# Substitutions in a minibinder against a Kitasatospora indigofera recombinase-domain protein

The target was a resolvase/invertase-type recombinase catalytic domain-containing protein from Kitasatospora indigofera.

Target sequence: MLQEPPHLPVGRVSVALYVVTNDPTLAEALAEHCRRYAEAREWDVAVCAEDQLPEQPLDQRTGWNSVTAALSGGSASGIVTWTRSMVAATGDSWDQLAALVADRGAFLAAAALDTPDGRTHLAQ

Starting binder sequence: SRRLTPRQRERAKRELARELEAAGVDISYRSFKFIFDLAVQLLEARGGEGAEAAAEAARAERSARLKLQLLGLDEARRRRIFERVREEVRRD

Co-folded model of the target and the binder:
């Protein structure tokens, strides 16, 4: 078993939350679900971003661009979204996107998949 | 035929690797393969004609922009990288 030095700084994981919905009455609730997912894991939230046009390509979404900027700037080392489809649109593979994020030393998570009672959630 | 020959594929692979290295991207072999396959798909689609080929090229380009963004490439490099690969493939 490898032992860590007692003085090695082990920072808390810091994440960017991301949701997209065309229903503005759901955005706060979806973001809150992602925030609770992160808090349960003792992760800090560096950015909480949302977009309102699920059909828009991701690289053109203002909220998504702030999330990727947080990864590039080092303020976040993970992205938490609610469902996979919020990031992996038709034609994109979640596993490929997760692998690319992992190459940068970060991670990509979809909080709805880890909900203890399955995919039961308050909103789509 | 718009398919790349084995020699053209090897040129594309070498140039893509060179461009990613120049951009400072430390990439796994698995992720490099995702980008390389996409580069080939884009180049072959652009060599085709008709609405189906154009639609395929547009889908590949959109996917490429996202994947390069996730690798941390800036916008200028994202715009140029596949054009430089195309130029190298067409060199003769």
């Amino acid at each position: 078993m490898l032992q860590e030095p007692p003085h090695l700084p082990v920072g808390r994981v810091s994440v960017a939350l991301y949701v997209v919905t065309n229903d503005p009455t759901l955005a706060e609730a979806l973001a809150e679900h992602c925030r609770r997912y992160a808090e349960a894991r003792e992760w800090d939230v560096a950015v909480c971003a949302e977009d309102q046009l699920p059909e828009q390509p991701l690289d053109q979404r203002t909220g998504w661009n702030s999330v990727t900027a947080a990864l590039s700037g080092g303020s976040a080392s993970g992205i938490v979204t609610w469902t996979r489809s919020m990031v992996a649109a038709t034609g994109d593979s979640w596993d490929q996107l997760a692998a690319l994020v992992a190459d940068r030393g970060a991670f990509l998570a979809a909080a709805a998949l880890d909900t203890p009672d399955g995919r039961t959630h308050l909103a789509q | 035929s718009r398919r790349l020959t084995p020699r053209q594929r090897e040129r594309a692979k070498r140039e893509l690797a060179r461009e990613l290295e120049a951009a400072g991207v430390d990439i796994s072999y698995r992720s490099f393969k995702f980008i390389f396959d996409l580069a080939v798909q884009l180049l072959e689609a652009r060599g085709g004609e008709g609405a189906e080929a154009a639609a395929e090229a547009a889908r590949a380009e959109r996917s490429a922009r996202l994947k390069l963004q996730l690798l941390g490439l800036d916008e200028a490099r994202r715009r140029r990288i596949f054009e430089r690969v195309r130029e190298e493939v067409r060199r003769d």

All structures and binding outcomes described here were computed, and none was measured.

## Trial 1: p.Ile27Leu + p.Ser31Ala + p.Lys67Tyr + p.Leu71Lys

In this mutant, predicted target binding was greatly diminished, and no reliable complex emerged. In the starting binder, loop residue Ile27 grazed target Asp103, while Ser31 in helix 2 hydrogen-bonded to it. In helix 3, Lys67 formed a salt bridge with target Asp92, and Leu71 lay against target Leu100. Losing both polar interactions while placing a charge beside a leucine may have contributed.

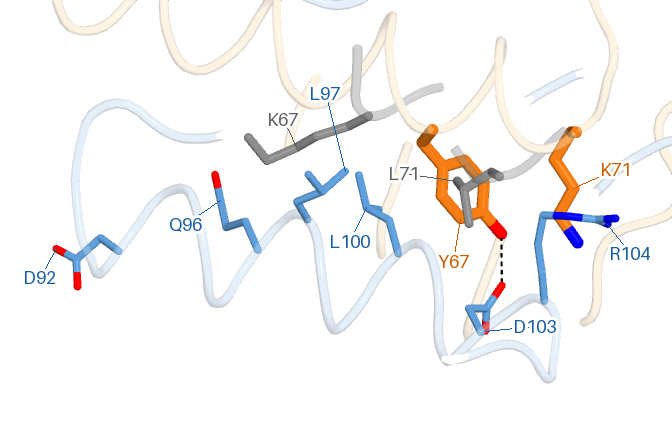
Binder p.Lys67Tyr + p.Leu71Lys near target Asp92, Gln96 and Leu100, with old side chains gray, new ones orange and target residues blue. Here and below, any dashes link polar atoms that lie close in one sampled model; some don't hold up in repeat predictions, and the text doesn't count them.

## Trial 2: p.Lys67Leu + p.Glu87Arg

Where p.Lys67Leu + p.Glu87Arg was made, modelled affinity fell steeply and the binder's placement became uncertain. Binder Lys67 had combined its salt bridge with packing against target Gln96 and Leu100, and leucine could offer only the nonpolar part. Binder Glu87, in helix 4, had no persistent target contact, making position 67 the likelier cause.

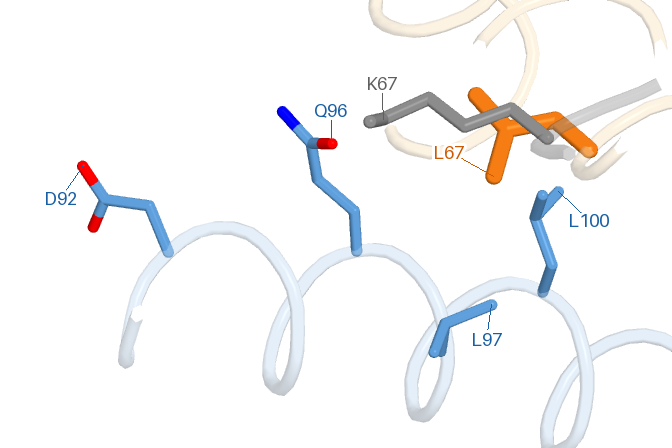
Binder p.Lys67Leu beside target Asp92, Gln96, Leu97 and Leu100.

## Trial 3: p.Asp26Asn + p.Ser31Met + p.Arg62Met + p.Leu66Gln

These substitutions made predicted binding much weaker, leaving no dependable pose. Binder Leu66 in helix 3 had rested on target Leu58, Trp64 and Leu97, a hydrophobic patch probably ill suited to glutamine's amide. The binder also lost the Ser31 hydroxyl, and replaced Arg62, which met target Pro57, and Asp26, which skimmed target Asp103. Their effects could not be separated.

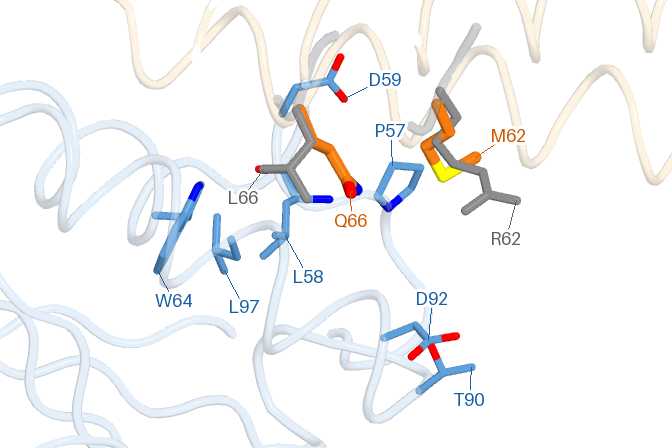
Binder p.Arg62Met + p.Leu66Gln near target Pro57, Leu58, Trp64 and Leu97.

## Trial 4: p.Phe34Tyr + p.Leu66Val

The computed effect of p.Phe34Tyr + p.Leu66Val on binding was favorable, and this variant became the working design. Binder Tyr34 in helix 2 kept the packing against target Gln96. The shorter Val66 retained target Leu58 but exchanged Trp64 and Leu97 for Asp59. Binder Leu70 gained contact with target Leu100, while binder Gln69 lost its hydrogen bond to target Trp64. Helix 3 may have settled differently around valine, but neither substitution was tested alone.

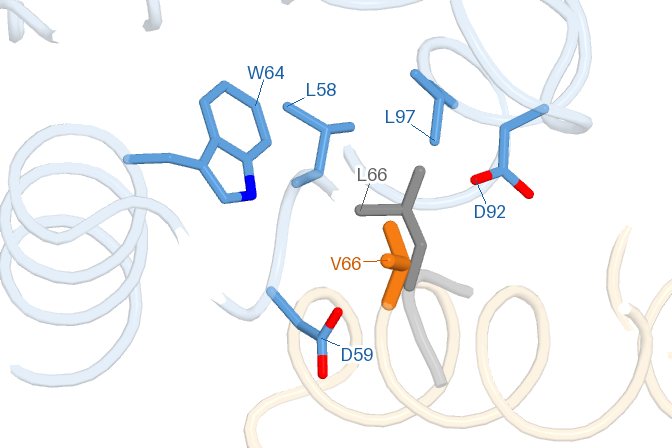
Binder p.Leu66Val among target Leu58, Asp59, Trp64 and Leu97.

## Trial 5: p.Ile27Lys + p.Ser31Trp + p.Arg62Met + p.Gly72Gln

This mutant showed sharply diminished predicted binding relative to the working design and could not be placed with confidence. Tryptophan removed the small hydroxyl that binder Ser31 offered target Asp103 and may have crowded the site. Binder Arg62 had contacted target Pro57, whereas loop residues Ile27 and Gly72 had only brushed the target.

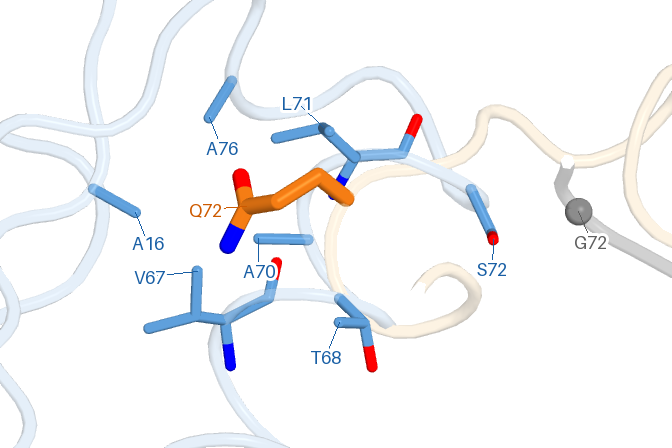
Binder p.Gly72Gln, overlaid on the earlier design's pose, near target Thr68, Leu71 and Ser72.

## Trial 6: p.Lys67Asn

With p.Lys67Asn alone, expected affinity dropped far below that of the working design. Binder Asn67 still hydrogen-bonded to target Gln96 and touched Leu100, but lost the Asp92 salt bridge and the packing on Gln96. The backbone hydrogen bond from binder Leu70 to target Arg104 also disappeared. A short, neutral side chain apparently could not replace lysine's combination of reach, nonpolar surface and charge.

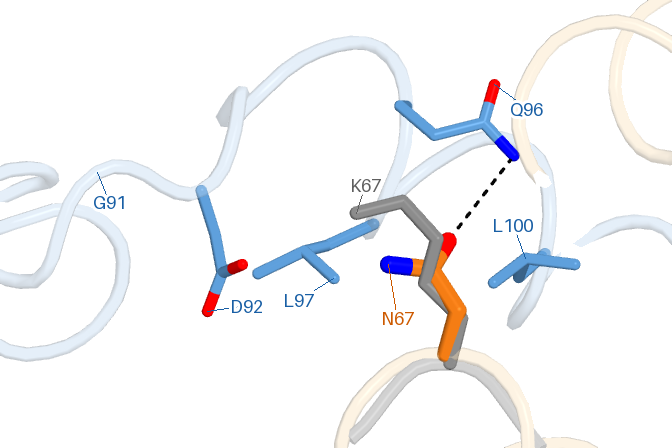
Binder p.Lys67Asn beside target Asp92, Gln96 and Leu100.

## Trial 7: p.Ser28Arg + p.Ser31Leu + p.Tyr34Ser + p.Leu70Ile

This combination made modelled binding far weaker. Binder Ser28 and Ser31 had held target Asp103 through hydrogen bonds, but Arg28 bonded only to its backbone and Leu31 scarcely reached it. Binder Ser34 left target Gln96 to hydrogen-bond with Asp103, and Ile70 exchanged target Leu97 for Trp64. A new salt bridge from binder Arg30 to target Asp103 did not compensate, suggesting that the geometry of these contacts mattered.

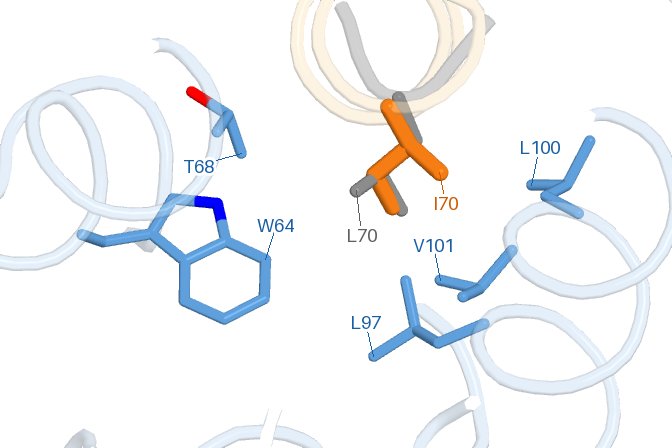
Binder p.Leu70Ile against target Trp64, Leu97, Leu100 and Val101.

## Trial 8: p.Arg30Ala + p.Arg62Tyr + p.Arg65Asp + p.Leu70Gln

The predicted effect of these substitutions was strongly unfavorable, and no credible complex was obtained. Binder Arg65 in helix 3 had formed a salt bridge with target Asp59, which aspartate would be expected to repel. Binder Gln70 brought a polar group to the site where leucine had met target Leu97, Leu100 and Val101. Either could have been damaging, apart from the changes at binder positions 30 and 62.

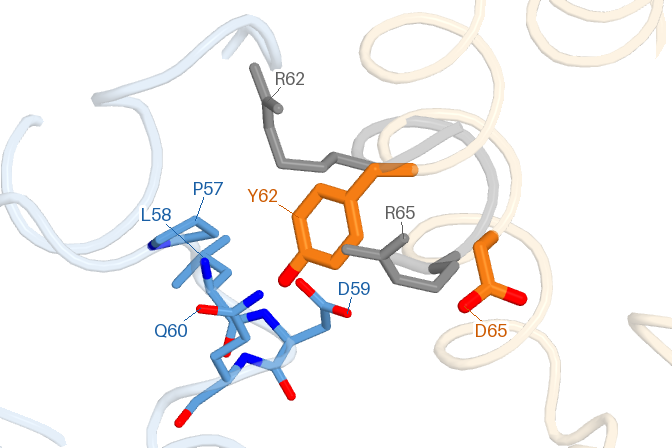
Binder p.Arg62Tyr + p.Arg65Asp, overlaid on the earlier design's pose, near target Pro57 and Asp59.

## Trial 9: p.Val66Arg + p.Leu71Glu

In mutant p.Val66Arg + p.Leu71Glu, computed binding was severely diminished and the pose was unresolved. Binder Val66 had contacted target Leu58 and Asp59, and Leu71 had covered target Leu100 while making a backbone hydrogen bond to Arg104. Although each new charge had an oppositely charged target residue nearby, burying it against leucine was probably costly.

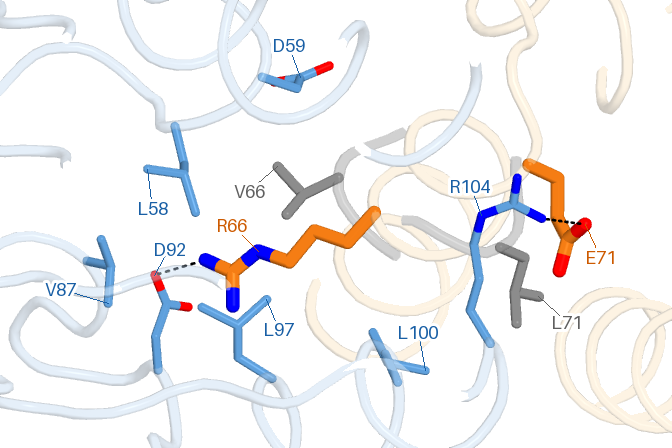
Binder p.Val66Arg + p.Leu71Glu near target Leu58, Asp59, Leu100 and Arg104.

## Trial 10: p.Arg30Tyr + p.Gly72Lys

Where p.Arg30Tyr + p.Gly72Lys was introduced, predicted affinity plunged and no pose was trustworthy. Binder Arg30 had only grazed target Asp95 and Ala99, and binder Gly72 had done likewise with target Ser72 and Arg104, so lost contacts explained little. The loop after helix 3 may need glycine's backbone freedom, or lysine may have repelled target Arg104.

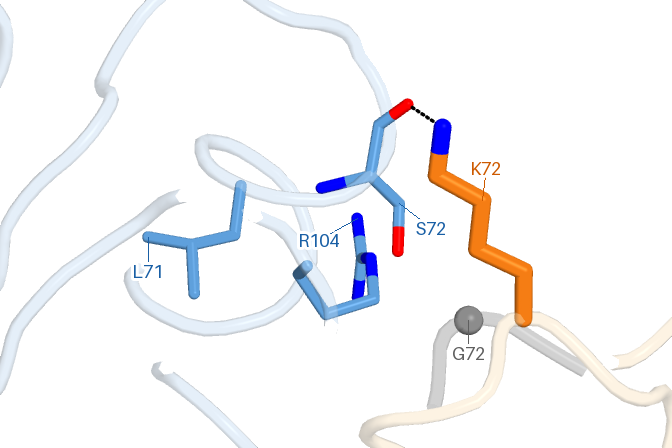
Binder p.Gly72Lys near target Leu71, Ser72 and Arg104.

## Trial 11: p.Ser28Gly + p.Lys67Glu + p.Leu70Lys + p.Gly72Ser

These changes made expected binding much weaker, without a convincing complex. Binder Gly28 lacked the hydroxyl that had engaged target Asp103, Glu67 reversed the charge facing target Asp92, and Lys70 put a charge at a hydrophobic site. With the loop glycine also replaced, no single cause could be assigned.

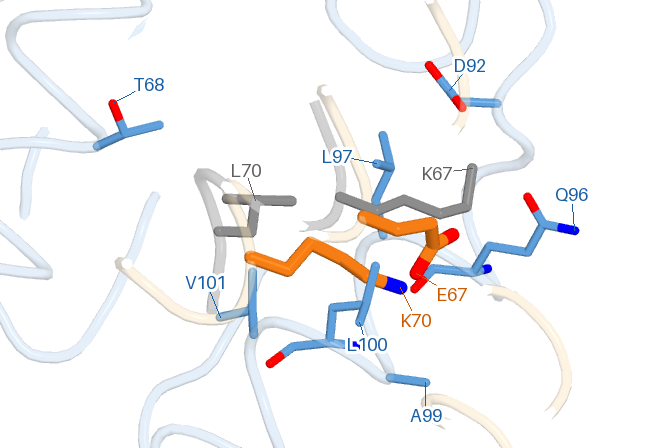
Binder p.Lys67Glu + p.Leu70Lys, overlaid on the earlier design's pose, near target Asp92, Leu97, Leu100 and Val101.

## Trial 12: p.Arg30Lys + p.Tyr34His + p.Arg65Lys + p.Lys67Arg

The modelled effect of this set was markedly unfavorable. Binder Lys65 and Arg67 preserved the salt bridges to target Asp59 and Asp92, and His34 still lay against target Gln96. Binder Lys65 lost the packing on target Asp59, Arg67 shifted its packing from target Gln96 to Leu97, and Lys30 made no lasting contact. New contacts also appeared elsewhere, so the interface did not explain the size of the loss.

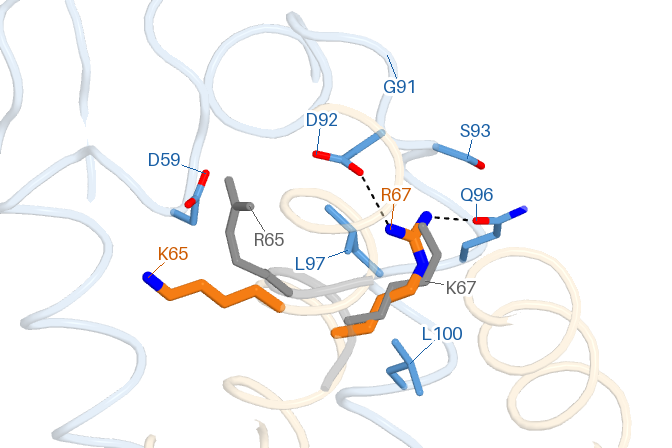
Binder p.Arg65Lys + p.Lys67Arg with target Asp59, Asp92, Gln96 and Leu97.

## Trial 13: p.Arg62Val

In mutant p.Arg62Val, predicted target binding was enhanced, and the substitution joined the working design. Binder Val62 packed against Pro57 in a target loop, as arginine had, and a compact nonpolar group may suit that ring better. Binder Ser31 regained target Leu100, Gln69 recovered its hydrogen bond to target Trp64, and Leu70 exchanged target Leu100 for Trp64. Binder Ser63 and Lys67 lost their hydrogen bond and salt bridge to target Asp92, indicating that these were dispensable in this arrangement.

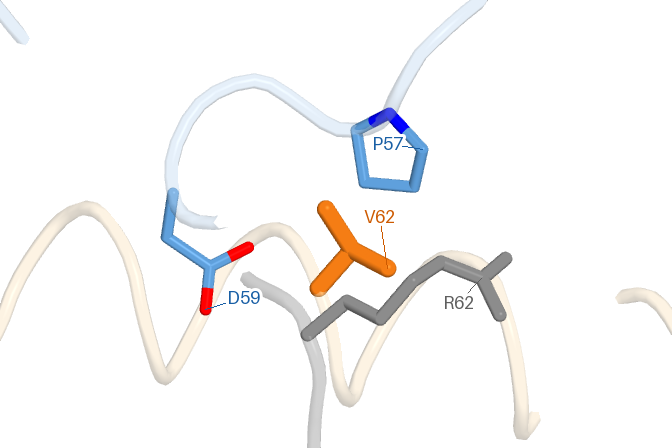
Binder p.Arg62Val beside target Pro57 and Asp59.

## Trial 14: p.Gln69Asn + p.Leu71Phe

With p.Gln69Asn + p.Leu71Phe, computed affinity declined sharply and no reliable placement remained. Binder Gln69 in helix 3 had hydrogen-bonded to target Trp64, Asn65 and Thr68, and asparagine, one carbon shorter, may have failed to reach them. Phenylalanine's rigid ring may also have fitted poorly where binder Leu71 had met target Leu100.

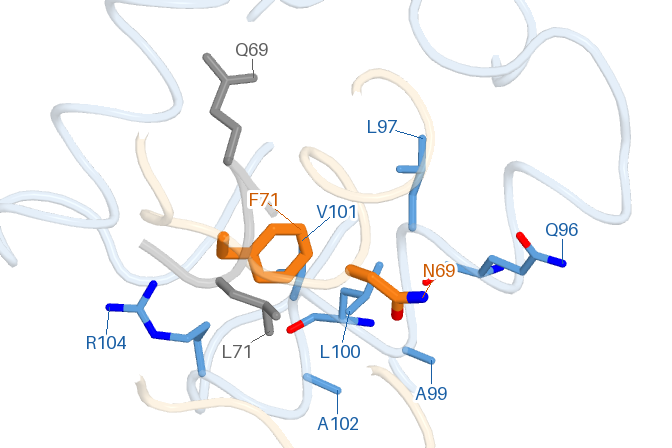
Binder p.Gln69Asn + p.Leu71Phe, overlaid on the earlier design's pose, near target Leu97, Leu100 and Arg104.

## Trial 15: p.Leu70Ala + p.Leu71Ala

The pair p.Leu70Ala + p.Leu71Ala made predicted binding far weaker and left the complex ill defined. The two binder leucines had together covered target Trp64, Leu97, Leu100 and Val101. Alanine suits helices and adds no charge, so the loss of hydrophobic bulk was the most plausible explanation.

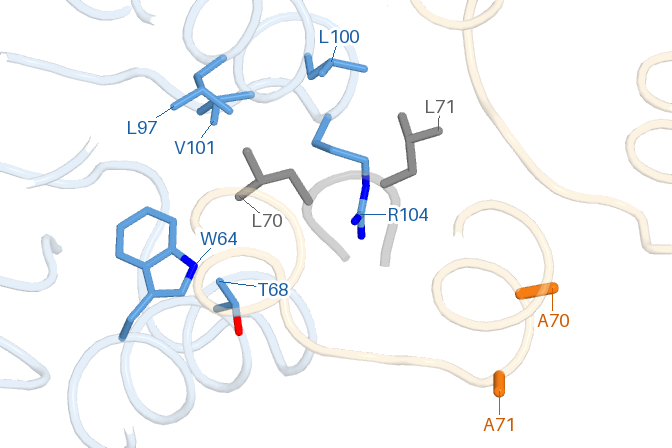
Binder p.Leu70Ala + p.Leu71Ala, overlaid on the earlier design's pose, near target Trp64, Leu97, Leu100 and Val101.

## Trial 16: p.Ile27Lys + p.Gly72Gln

The expected effect of p.Ile27Lys + p.Gly72Gln on binding was highly unfavorable, again without a dependable pose. Binder Ile27 had lightly touched target Asp103, and Gly72 had skimmed target Ser72 and Arg104. Such marginal contacts did not account for the result, though altered binder loop conformations might have.

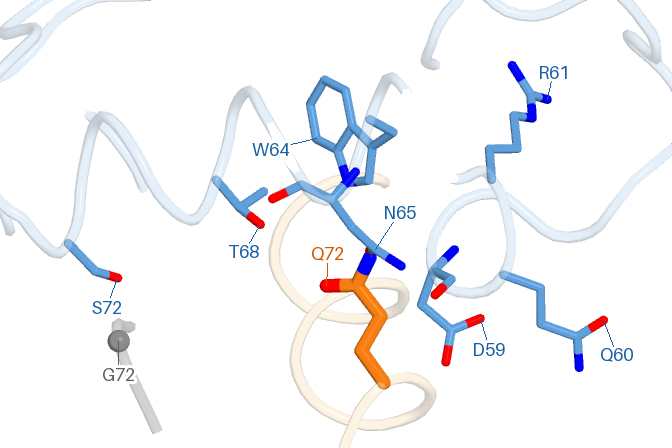
Binder p.Gly72Gln, overlaid on the earlier design's pose, near target Asn65, Thr68 and Ser72.

## Trial 17: p.Val25Ile + p.Ser28Thr + p.Leu38Ala + p.Phe82Leu

This mutant showed enhanced predicted binding and became the working design. Binder Thr28 kept serine's backbone and side-chain hydrogen bonds to target Asp103 and added packing against it, plausibly through the extra methyl group. Binder positions 25 (loop), 38 (helix 2) and 82 (helix 4) had no persistent target contact before or after. They could have acted through the fold, so the gain could not be credited to threonine alone.

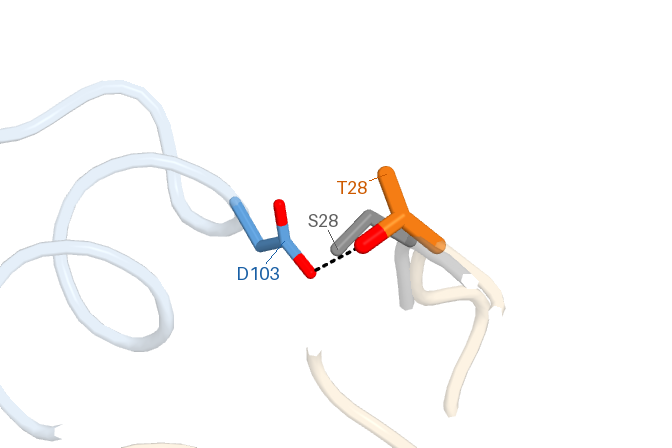
Binder p.Ser28Thr beside target Asp103.

## The resulting design

The best design carried p.Val25Ile + p.Ser28Thr + p.Phe34Tyr + p.Leu38Ala + p.Arg62Val + p.Leu66Val + p.Phe82Leu. Its predicted binding was far better than that of the starting binder, and its interface was modelled with confidence.

Final binder sequence: SRRLTPRQRERAKRELARELEAAGIDITYRSFKYIFDAAVQLLEARGGEGAEAAAEAARAEVSARVKLQLLGLDEARRRRILERVREEVRRD

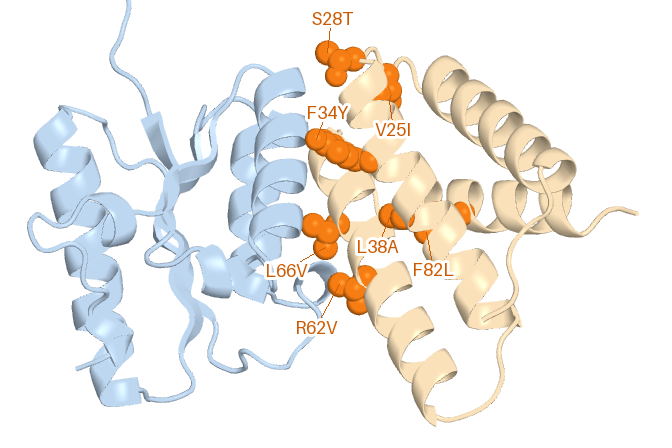
The whole final complex, with the target pale blue, the binder pale orange and side chains that differ from the start as orange spheres.

## What the predictions favored

The predictions favored hydrophobic side chains on binder helix 3: Leu70 and Leu71 against target Leu97, Leu100 and Val101, and compact valines at positions 62 and 66 against target Pro57 and Leu58. Around these, binder Arg65 paired with target Asp59, Gln69 hydrogen-bonded to target Trp64, Asn65 and Thr68, and the backbones of both leucines engaged target Arg104. Lysine was preferred at binder position 67, where it met target Gln96 and Leu100 even without its salt bridge.

On helix 2 and the preceding loop, the predictions favored small hydroxyl-bearing residues, binder Thr28 and Ser31, facing target Asp103. Binder Tyr34 supplied an aromatic ring against target Gln96 and Ala99, and Ile35 added packing on target Leu100.

Only the two single substitutions, at positions 62 and 67, were tested in isolation, so the other preferences remained tentative. On that evidence, the predictions argued against polar or charged residues at binder positions 66, 70 and 71, shrinking the leucine pair, shortening Lys67 or Gln69, placing acids opposite the target's aspartates, removing the hydroxyls at positions 28 and 31, and replacing Gly72.